Edits to a nanobody against a polyhydroxyalkanoic acid system family protein

The target was a polyhydroxyalkanoic acid system family protein from Myxococcota.

Target sequence: MKYSVKHGLADTSRVRLVVEKAYSAYEERLRDYRPSIDWTGDQQAKIGFTVMSQSVSAELEFDEQELRIDGKVPFLFRPFQGKIESVLGREMDKWLEKARNGEI

Starting nanobody, numbered sequentially along the chain: QVQLVESGGGLVQAGGSLRLSCAASGSTVTPDVMGWYRQAPGKQRDFLAVINSVGETKYADSVKGRFTISRDNAKNTAYLQMNSLKVEDTAVYYCAAIYIGYTISLYWGQGTQVTVSS

In silico complex, binder last:
């Protein structure tokens, strides 16, 4: 599962703020999925969830132009990977648009 | 409104069998993934088994060989066949279902009590 977008933000500190704000919003709403974020560098993070006791992880990274997410879909969810990618894409586009509009 | 209703719980002697059912209602769409969990008093909810809409399954090690999950997509129902029951299997058993569409939605049933006596 992969997502990549030109984020359209002024710098990488703005991108990091978007990621942190999105995570905070989802952390409360999705507590039952045990969300986690582990910043492995200033511009890299590992994000985790547990869905029906299946561990889901994704690596997120960004630079001056792009934000990229690379995740592993558990075996049982692979038939639905396209739907999952669509959900991820819509959520990330929503957050980036908020940032571009100055809403965060 | 999606609702999950478990049935088939009750009192059974150790070594016995029970078959639980979980019927999903309130949607014409078949759940993409269904699963069974249990919670004993004072413990966290434990994973038991999960099945996707194409019939692929995964089990917790503690129940492999004794429990079998299955589903009937036409009835939007999942089943848990529980054999060789032990006193340790005493718990409230919960069904869960995931629907993956425009959003991803997780639903839980209200639970059914299973009590295994020696």
């Amino acid at each position: 599962m992969k997502y990549s977008v030109k984020h359209g933000l002024a710098d990488t500190s703005r991108v990091r703020l978007v990621v942190e704000k999105a995570y905070s919003a989802y952390e409360e709403r999705l507590r039952d999925y045990r969300p986690s974020i582990d910043w492995t560098g200033d511009q890299q993070a590992k994000i985790g969830f547990t869905v029906m006791s299946q561990s889901v992880s994704a690596e997120l990274e960004f630079d001056e132009q792009e934000l990229r997410i690379d995740g592993k879909v558990p075996f049982l969810f692979r038939p639905f990977q396209g739907k999952i990618e669509s959900v991820l894409g819509r959520e990330m586009d929503k957050w980036l648009e908020k940032a571009r509009n100055g809403e965060i | 409104q999606v609702q999950l209703v478990e049935s088939g719980g009750g009192l059974v002697q150790a070594g016995g069998s029970l078959r639980l059912s979980c019927a999903a209602s309130g949607s014409t769409v078949t759940p993409d993934v269904m699963g069974w969990y249990r919670q004993a008093p004072g413990k966290q909810r434990d994973f038991l088994a999960v099945i996707n809409s194409v019939g692929e399954t995964k089990y917790a090690d503690s129940v492999k060989g004794r429990f079998t999950i299955s589903r009937d997509n036409a009835k939007n129902t999942a089943y848990l066949q529980m054999n060789s029951l032990k006193v340790e299997d005493t718990a409230v058993y919960y069904c869960a279902a995931i629907y993956i569409g425009y959003t991803i939605s997780l639903y839980w049933g209200q639970g059914t009590q299973v009590t295994v006596s020696s």

All structures and effects on binding were computed by comparing predicted interfaces, and none was measured.

1. The first variant carried N52->K/K58->R in CDR2, with the starting design as the reference. Binder N52 lay against target L76 and F80 and hydrogen-bonded to the L76 backbone, while K58 only grazed target Q54 and L76. The variant was predicted to bind far more weakly. No reliable binding mode emerged. A long, charged lysine may fit badly among these nonpolar target side chains, although the arginine could also have contributed.

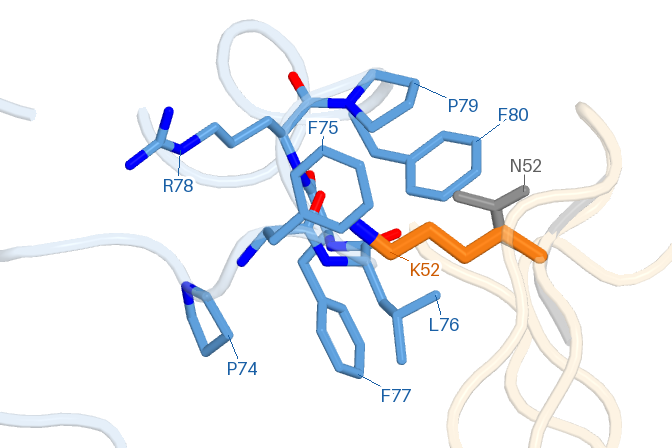
N52->K laid onto the reference pose near target L76, F77 and F80, with the old side chain gray, the new one orange and target residues blue. Throughout, dashed lines are the polar contacts of just the one model drawn; the text counts only contacts that most of the models share.

2. G35->R/K58->D replaced a CDR1 glycine that just reached target M52 and reversed the charge at binder position 58. The pair was predicted to impair binding severely, and the nanobody could not be placed with confidence. An arginine would probably crowd target M52 and bury a charge beside it, but its effect could not be separated from that of the aspartate.

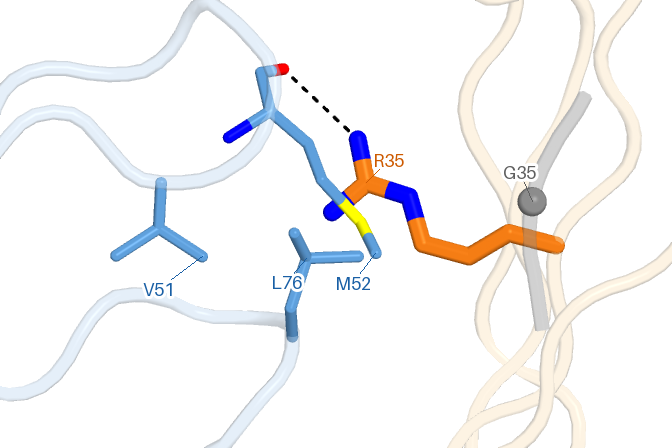
G35->R with target V51, M52 and L76.

3. T103->L/L106->Q altered CDR3, where T103 brushed target V87 and R90 and L106 rested on target Y33. This variant was a poorer predicted binder. Q106 still met target Y33 and L103 reached target R29, but binder I98 and I100 lost target F77, and I100 also lost I84. A polar amide may be a weaker partner than leucine for the tyrosine ring, or either edit may have disturbed the loop.

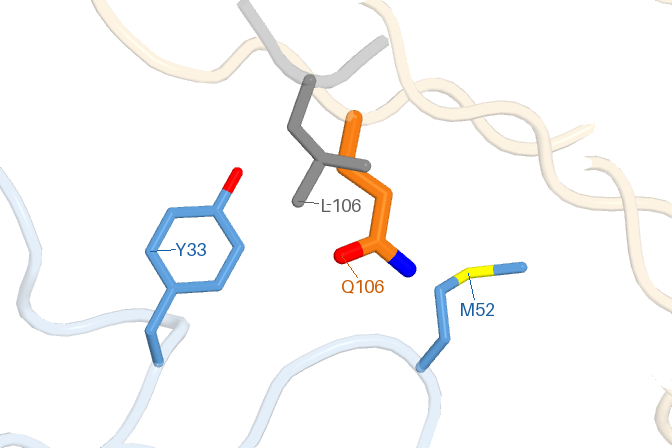
L106->Q with target Y33 and M52.

4. In T57->A/G101->Y, both original residues were peripheral: T57 in CDR2 skimmed target L76, and G101 in CDR3 skimmed target V87 and R90. The variant was predicted to bind more weakly. Neither replacement made a substantial contact, and binder I104 came away from target V87. Glycine permits backbone angles that other residues resist, so its loss may have reshaped CDR3.

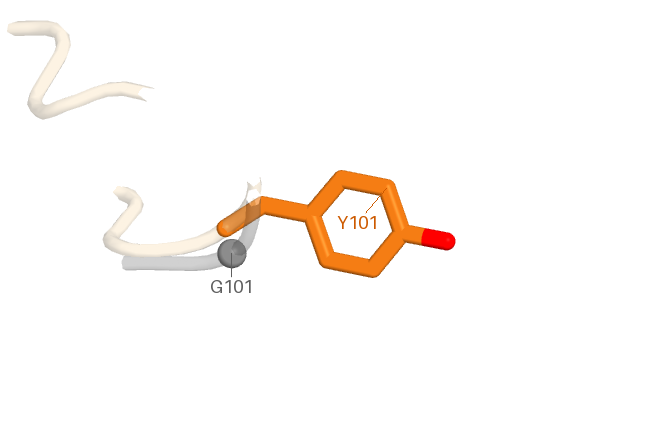
G101->Y, with no target residue close enough to be drawn.

5. E56->Q/S105->D removed a charge from a CDR2 residue lying against target F75 and added one at a CDR3 position with no consistent target contact. The edits were predicted to improve binding, and the variant became the reference. Q56 stayed on target F75, and D105 remained out of contact. Binder F47 gained target M52, I104 gained target I84, and K58 hydrogen-bonded to the target S53 backbone, although N52 lost its packing with target L76. A neutral amide may sit more comfortably than a carboxylate beside a phenyl ring, but an indirect effect of D105 was also possible.

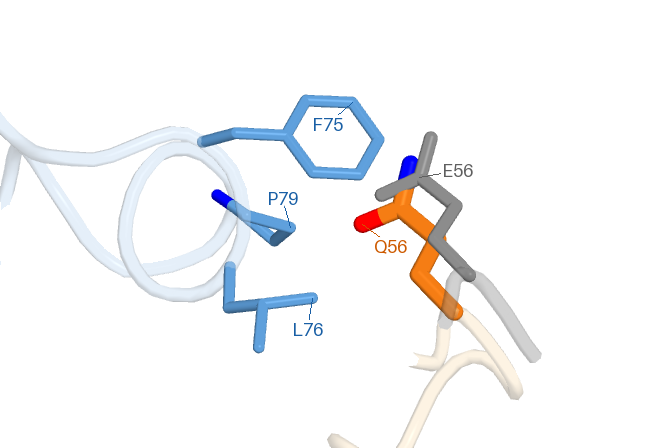
E56->Q with target F75, L76 and P79.

6. G101->D/Y102->I changed adjacent CDR3 residues. G101 had only slight contact with target V87 and R90, whereas Y102 lay along R90 and hydrogen-bonded to it through its own backbone. The result was a poorer predicted binder. Both new residues made backbone hydrogen bonds to target R90, but the side-chain packing was gone, as was the bond from binder K58 to target S53. A flat ring probably covers arginine better than a branched side chain does, and losing the glycine may have added to the cost.

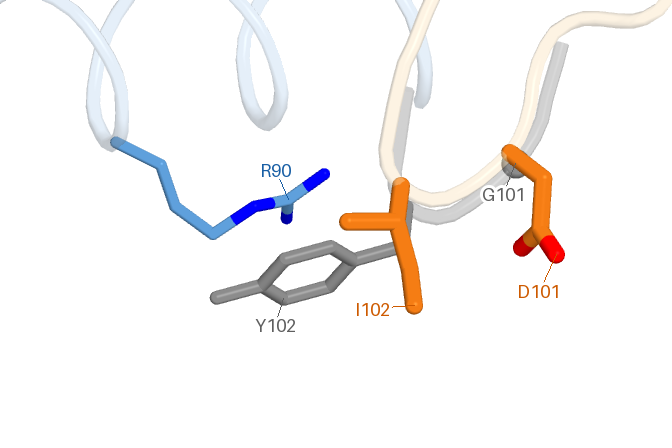
Y102->I and G101->D with target R90.

7. G35->T/I104->V enlarged the glycine near target M52 and shortened a CDR3 isoleucine that touched target I84 and V87. Predicted binding was about the same, so the reference was retained. V104 kept only target V87, and T35 had no lasting contact. Binder V33 lost target M52, while N52 regained target L76 and K58 moved its hydrogen bond to target Q54. These modest changes in size appeared to be tolerated, though opposing effects could have cancelled.

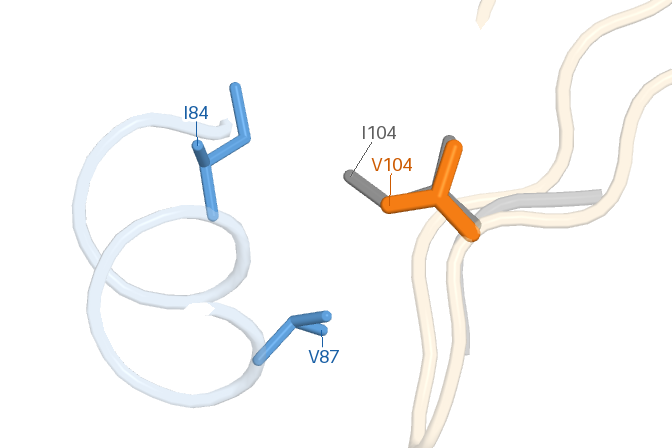
I104->V with target I84 and V87.

8. N52->L/T57->I made CDR2 more hydrophobic. N52 touched target F80 and hydrogen-bonded to the target L76 backbone, while T57 made only glancing contact with L76. The variant was predicted to bind more tightly and became the reference. L52 gave up the hydrogen bond but nestled among target L76, F77 and F80, and I57 had no regular contact. Further away, binder I104 made a backbone hydrogen bond to target R29, L106 gained target L30 and W108 gained target Y33, while Q56 left target F75. Nonpolar burial at position 52 was the likeliest explanation, though it was not tested alone.

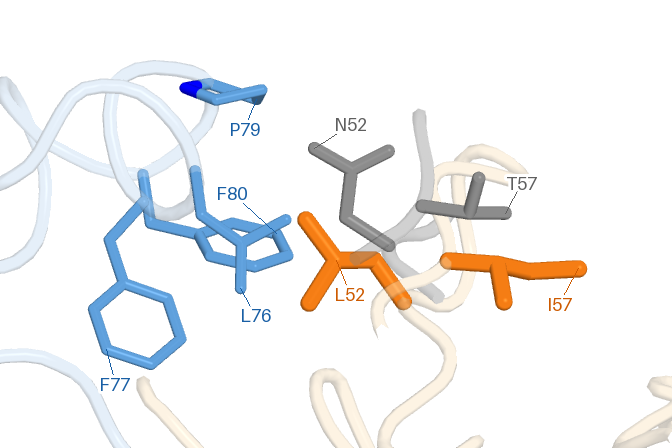
N52->L and T57->I with target L76, F77, P79 and F80.

9. D32->V/I100->E moved a negative charge from CDR1 to CDR3. Binder D32 touched target F80 and formed a salt bridge with target K83. I100 lay against target F80, K83 and I84, with a backbone hydrogen bond to K83. This pair was predicted to impair binding greatly. The pose shifted: E100 took over the salt bridge but lacked the I84 contact, and V32 met target P79 and F80. Binder L52 lost target F77 and F80, and V33 lost F77. The new ion pair apparently did not compensate for the disrupted hydrophobic core.

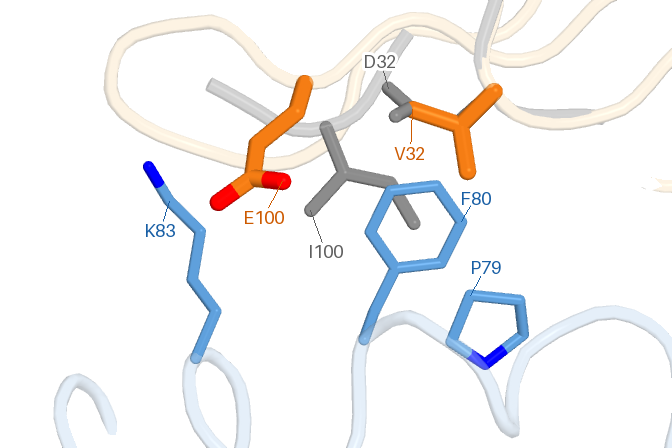
I100->E and D32->V with target P79, F80 and K83, the old binder laid onto the new pose.

10. I100->L/Y102->S exchanged the isoleucine against target F80, K83 and I84 for its isomer and removed the ring lying along target R90. The variant was predicted to bind more weakly. L100 kept target F80 and K83 but lost I84 and the backbone hydrogen bond, and S102 retained only its backbone bond to target R90. Both positions thus gave up packing, and either could have accounted for the decline.

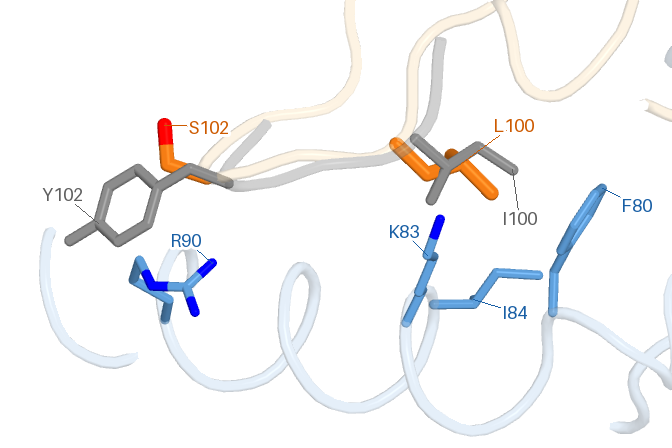
I100->L and Y102->S with target F80, K83, I84 and R90.

11. A96->V/I100->L combined the same leucine with a larger residue at the base of CDR3, where A96 scarcely reached target Y33 and M52. It was a much poorer predicted binder. V96 now pressed against target M52 and binder K58 gained target Q54 and L76, while L100 again lacked target I84 and the hydrogen bond to K83. The steeper decline than in variant 10 suggested that valine crowded target M52 despite adding a contact.

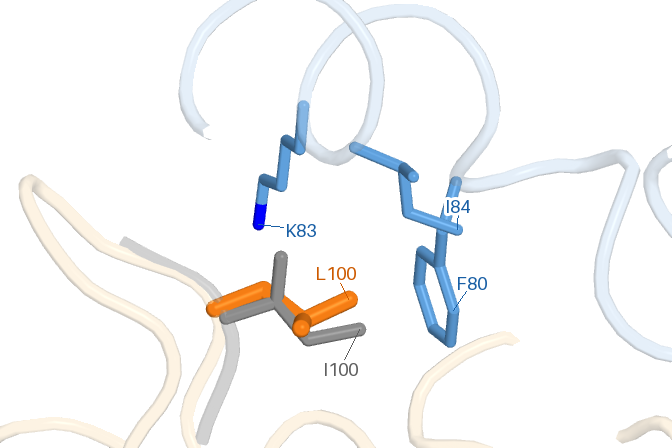
I100->L with target F80, K83 and I84.

12. D32->E/T103->I lengthened the acidic residue that met target F80 and K83, and replaced a threonine on the fringe of target V87, R90 and E91. The edits were predicted to leave binding essentially unchanged and were not carried forward. E32 preserved both the F80 contact and the salt bridge, and I103 stayed peripheral. Binder V54 gained target F80, while I100 lost its hydrogen bond to target K83. The flexible target lysine could presumably accommodate either acid.

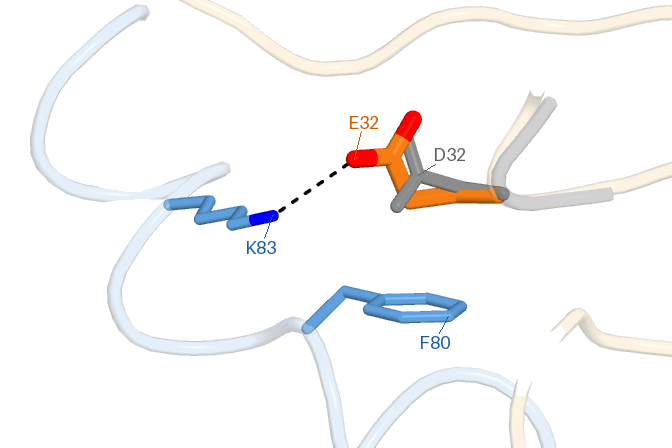
D32->E with target F80 and K83.

13. L52->Y/G101->V enlarged the leucine seated among target L76, F77 and F80, and replaced a glycine whose backbone now hydrogen-bonded to target R90. The variant was predicted to bind much more weakly, and no credible complex was obtained. Tyrosine may be too large for the site, and valine may restrict the CDR3 backbone. Every replacement of G101 so far had accompanied a decline, so the ring could not be blamed alone.

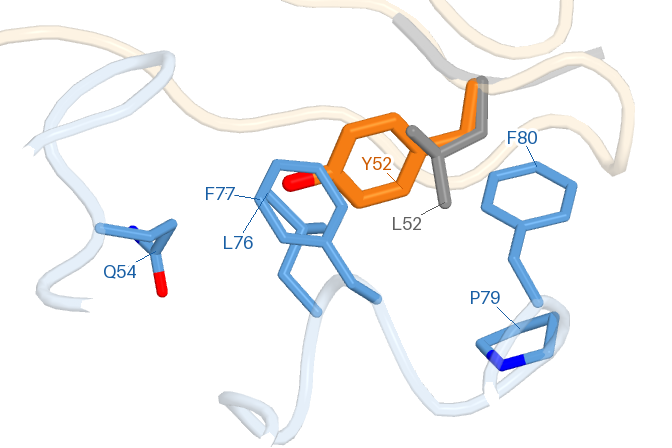
L52->Y laid onto the reference pose near target L76, F77 and F80.

14. L52->I/L106->F changed the branching of the residue against target L76, F77 and F80, and placed a ring where leucine touched target L30 and Y33. This was a better predicted binder and became the reference. I52 kept target L76 and F80, and F106 kept L30 and Y33. In the framework, binder Y37 gained target Y33 and R45 formed a salt bridge with target D32. Meanwhile, binder D32 and I100 lost their polar bonds to target K83, and I100 lost target I84. A broader nonpolar face against target L30 and Y33 may have settled the framework side of the interface, although I52 could share the credit.

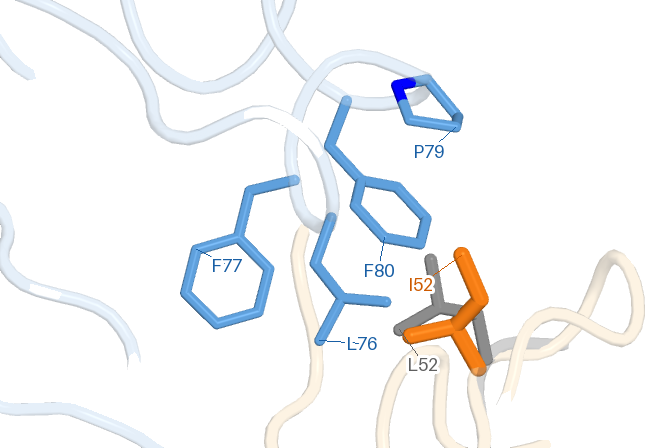
L52->I with target L76, F77, P79 and F80.

15. S53->P/F106->Y replaced a CDR2 serine in marginal contact with target F80 and added a hydroxyl to the ring against target L30 and Y33. The edits were predicted to impair binding markedly. Y106 lay against target R29 and L30 and hydrogen-bonded to the R29 backbone, but both it and binder Y37 lost target Y33. P53 made no persistent contact, and neighboring V54 lost target P79. The hydroxyl may have drawn the ring away from Y33, and proline may have distorted CDR2.

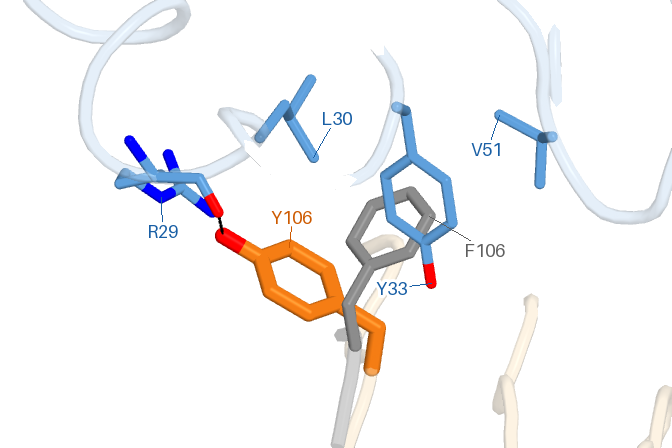
F106->Y with target R29, L30, Y33 and V51.

16. G35->Y/I104->L put a ring in place of the glycine near target M52 and reshaped the side chain against target I84 and V87. A far poorer predicted binder resulted, with no dependable pose. Since threonine had been tolerated at position 35 whereas arginine had accompanied a similar collapse, lack of room beside target M52 seemed the most likely cause. A contribution from L104 could not be excluded.

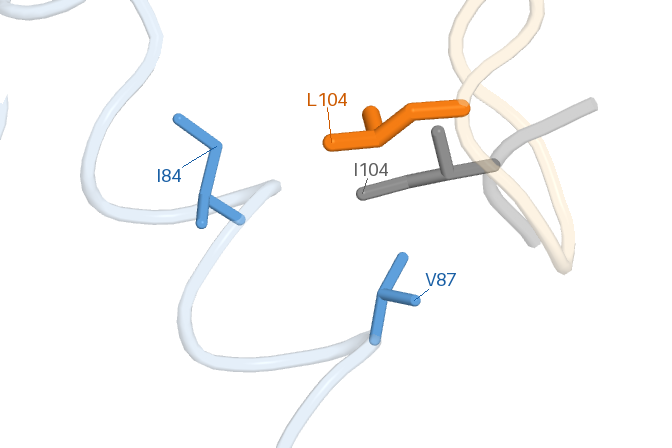
I104->L with target I84 and V87.

17. D32->H/F106->L replaced the aspartate, which now touched only target F80, and restored leucine against target L30 and Y33. The variant was predicted to bind more weakly. H32 kept target F80 and hydrogen-bonded to K83, and L106 retained both target neighbors. However, binder Y37 lost target Y33, and the salt bridge between binder R45 and target D32 disappeared. Both contacts had arrived with F106, which supported a role for its ring without clearing the histidine.

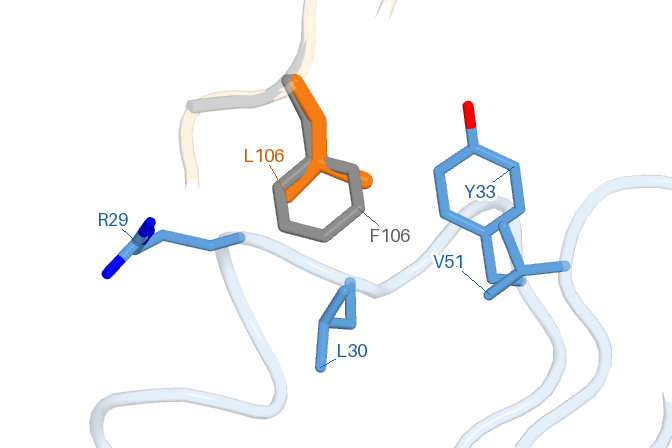
F106->L with target R29, L30, Y33 and V51.

18. S53->M/Y102->W enlarged the serine at the edge of target F80 and the aromatic residue along target R90. The variant was a comparable predicted binder, and the reference stood. W102 preserved both the packing and the backbone hydrogen bond with target R90, while M53 found no stable partner. Binder V33 lost target F77, and V54 lost target P79. Together with the declines seen with isoleucine and serine, this suggested that position 102 benefited from either aromatic ring.

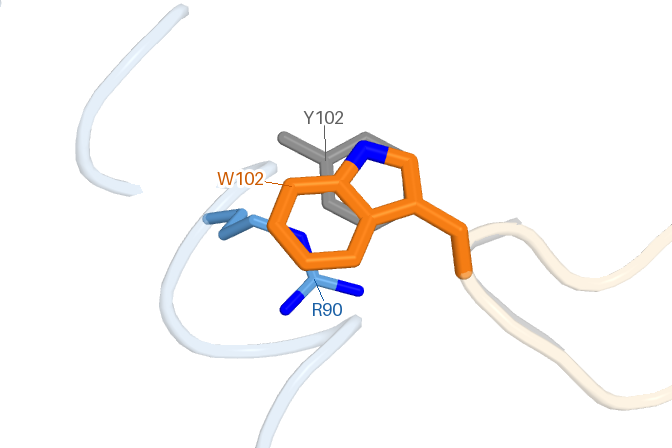
Y102->W with target R90.

19. I100->L/I104->T altered the CDR3 isoleucines that touched target F80 and K83, and target I84 and V87, respectively. The pair was predicted to impair binding. L100 kept its neighbors and formed a backbone hydrogen bond to target K83, and binder D32 recovered its salt bridge there, but T104 held only target V87. Binder F106 lost target L30, Y37 lost target Y33, and R45 lost target D32. Valine had been tolerated at position 104, so threonine's polarity may have mattered more than its size, although L100 had also accompanied a decline each time it appeared.

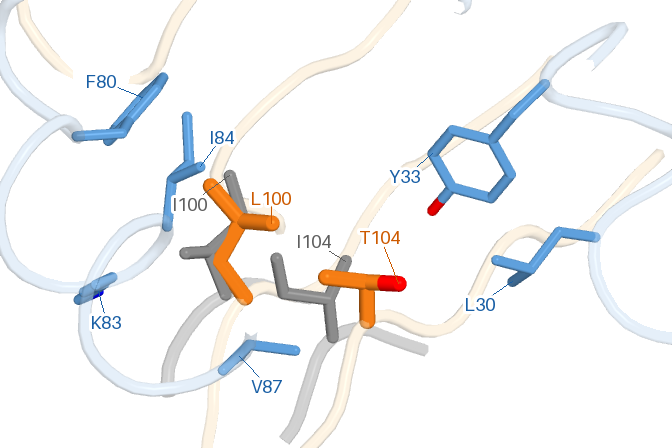
I100->L and I104->T with target L30, Y33, F80, K83, I84 and V87.

Variant 14 was the best design overall and was predicted to bind far more tightly than the starting nanobody, with a confidently modelled interface. It carried N52->I/E56->Q/T57->I/S105->D/L106->F.

Final sequence: QVQLVESGGGLVQAGGSLRLSCAASGSTVTPDVMGWYRQAPGKQRDFLAVIISVGQIKYADSVKGRFTISRDNAKNTAYLQMNSLKVEDTAVYYCAAIYIGYTIDFYWGQGTQVTVSS

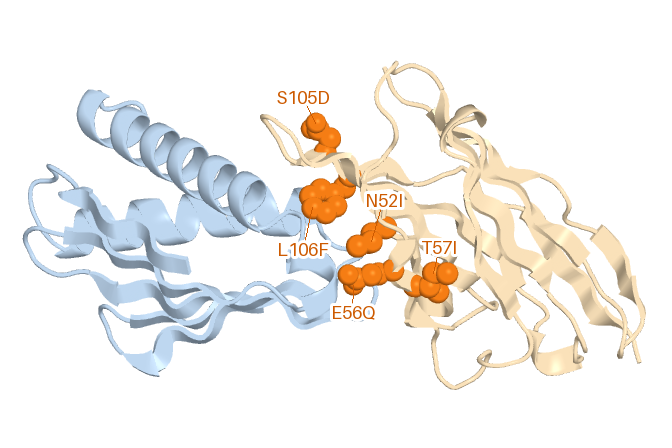
The final complex, with the target pale blue, the binder pale orange and the side chains that differ from the start shown as orange spheres.

The predictions favored a mostly nonpolar interface, although paired edits left each individual preference an inference. Target L76, F77 and F80 were best covered by a medium-sized aliphatic residue, isoleucine or leucine, at binder position 52, supported by V33, V50 and I100. Target M52 was enclosed by binder V33, Y37, F47, V50 and I98, with small residues favored at 35 and 96. Target L30 and Y33 suited phenylalanine at binder position 106, with Y37 and W108 also against Y33 and binder R45 paired with target D32. Along the target helix bearing K83 to R90, the models favored isoleucine at binder position 100, glycine at 101, an aromatic ring at 102, and isoleucine or valine at 104. Either acid served at binder position 32.

The predictions argued against bulky residues at binder position 35, lysine or tyrosine at 52, proline at 53, and polar groups at 100, 104 or 106. They also disfavored trading nonpolar packing for polar bonds to target K83 or R29.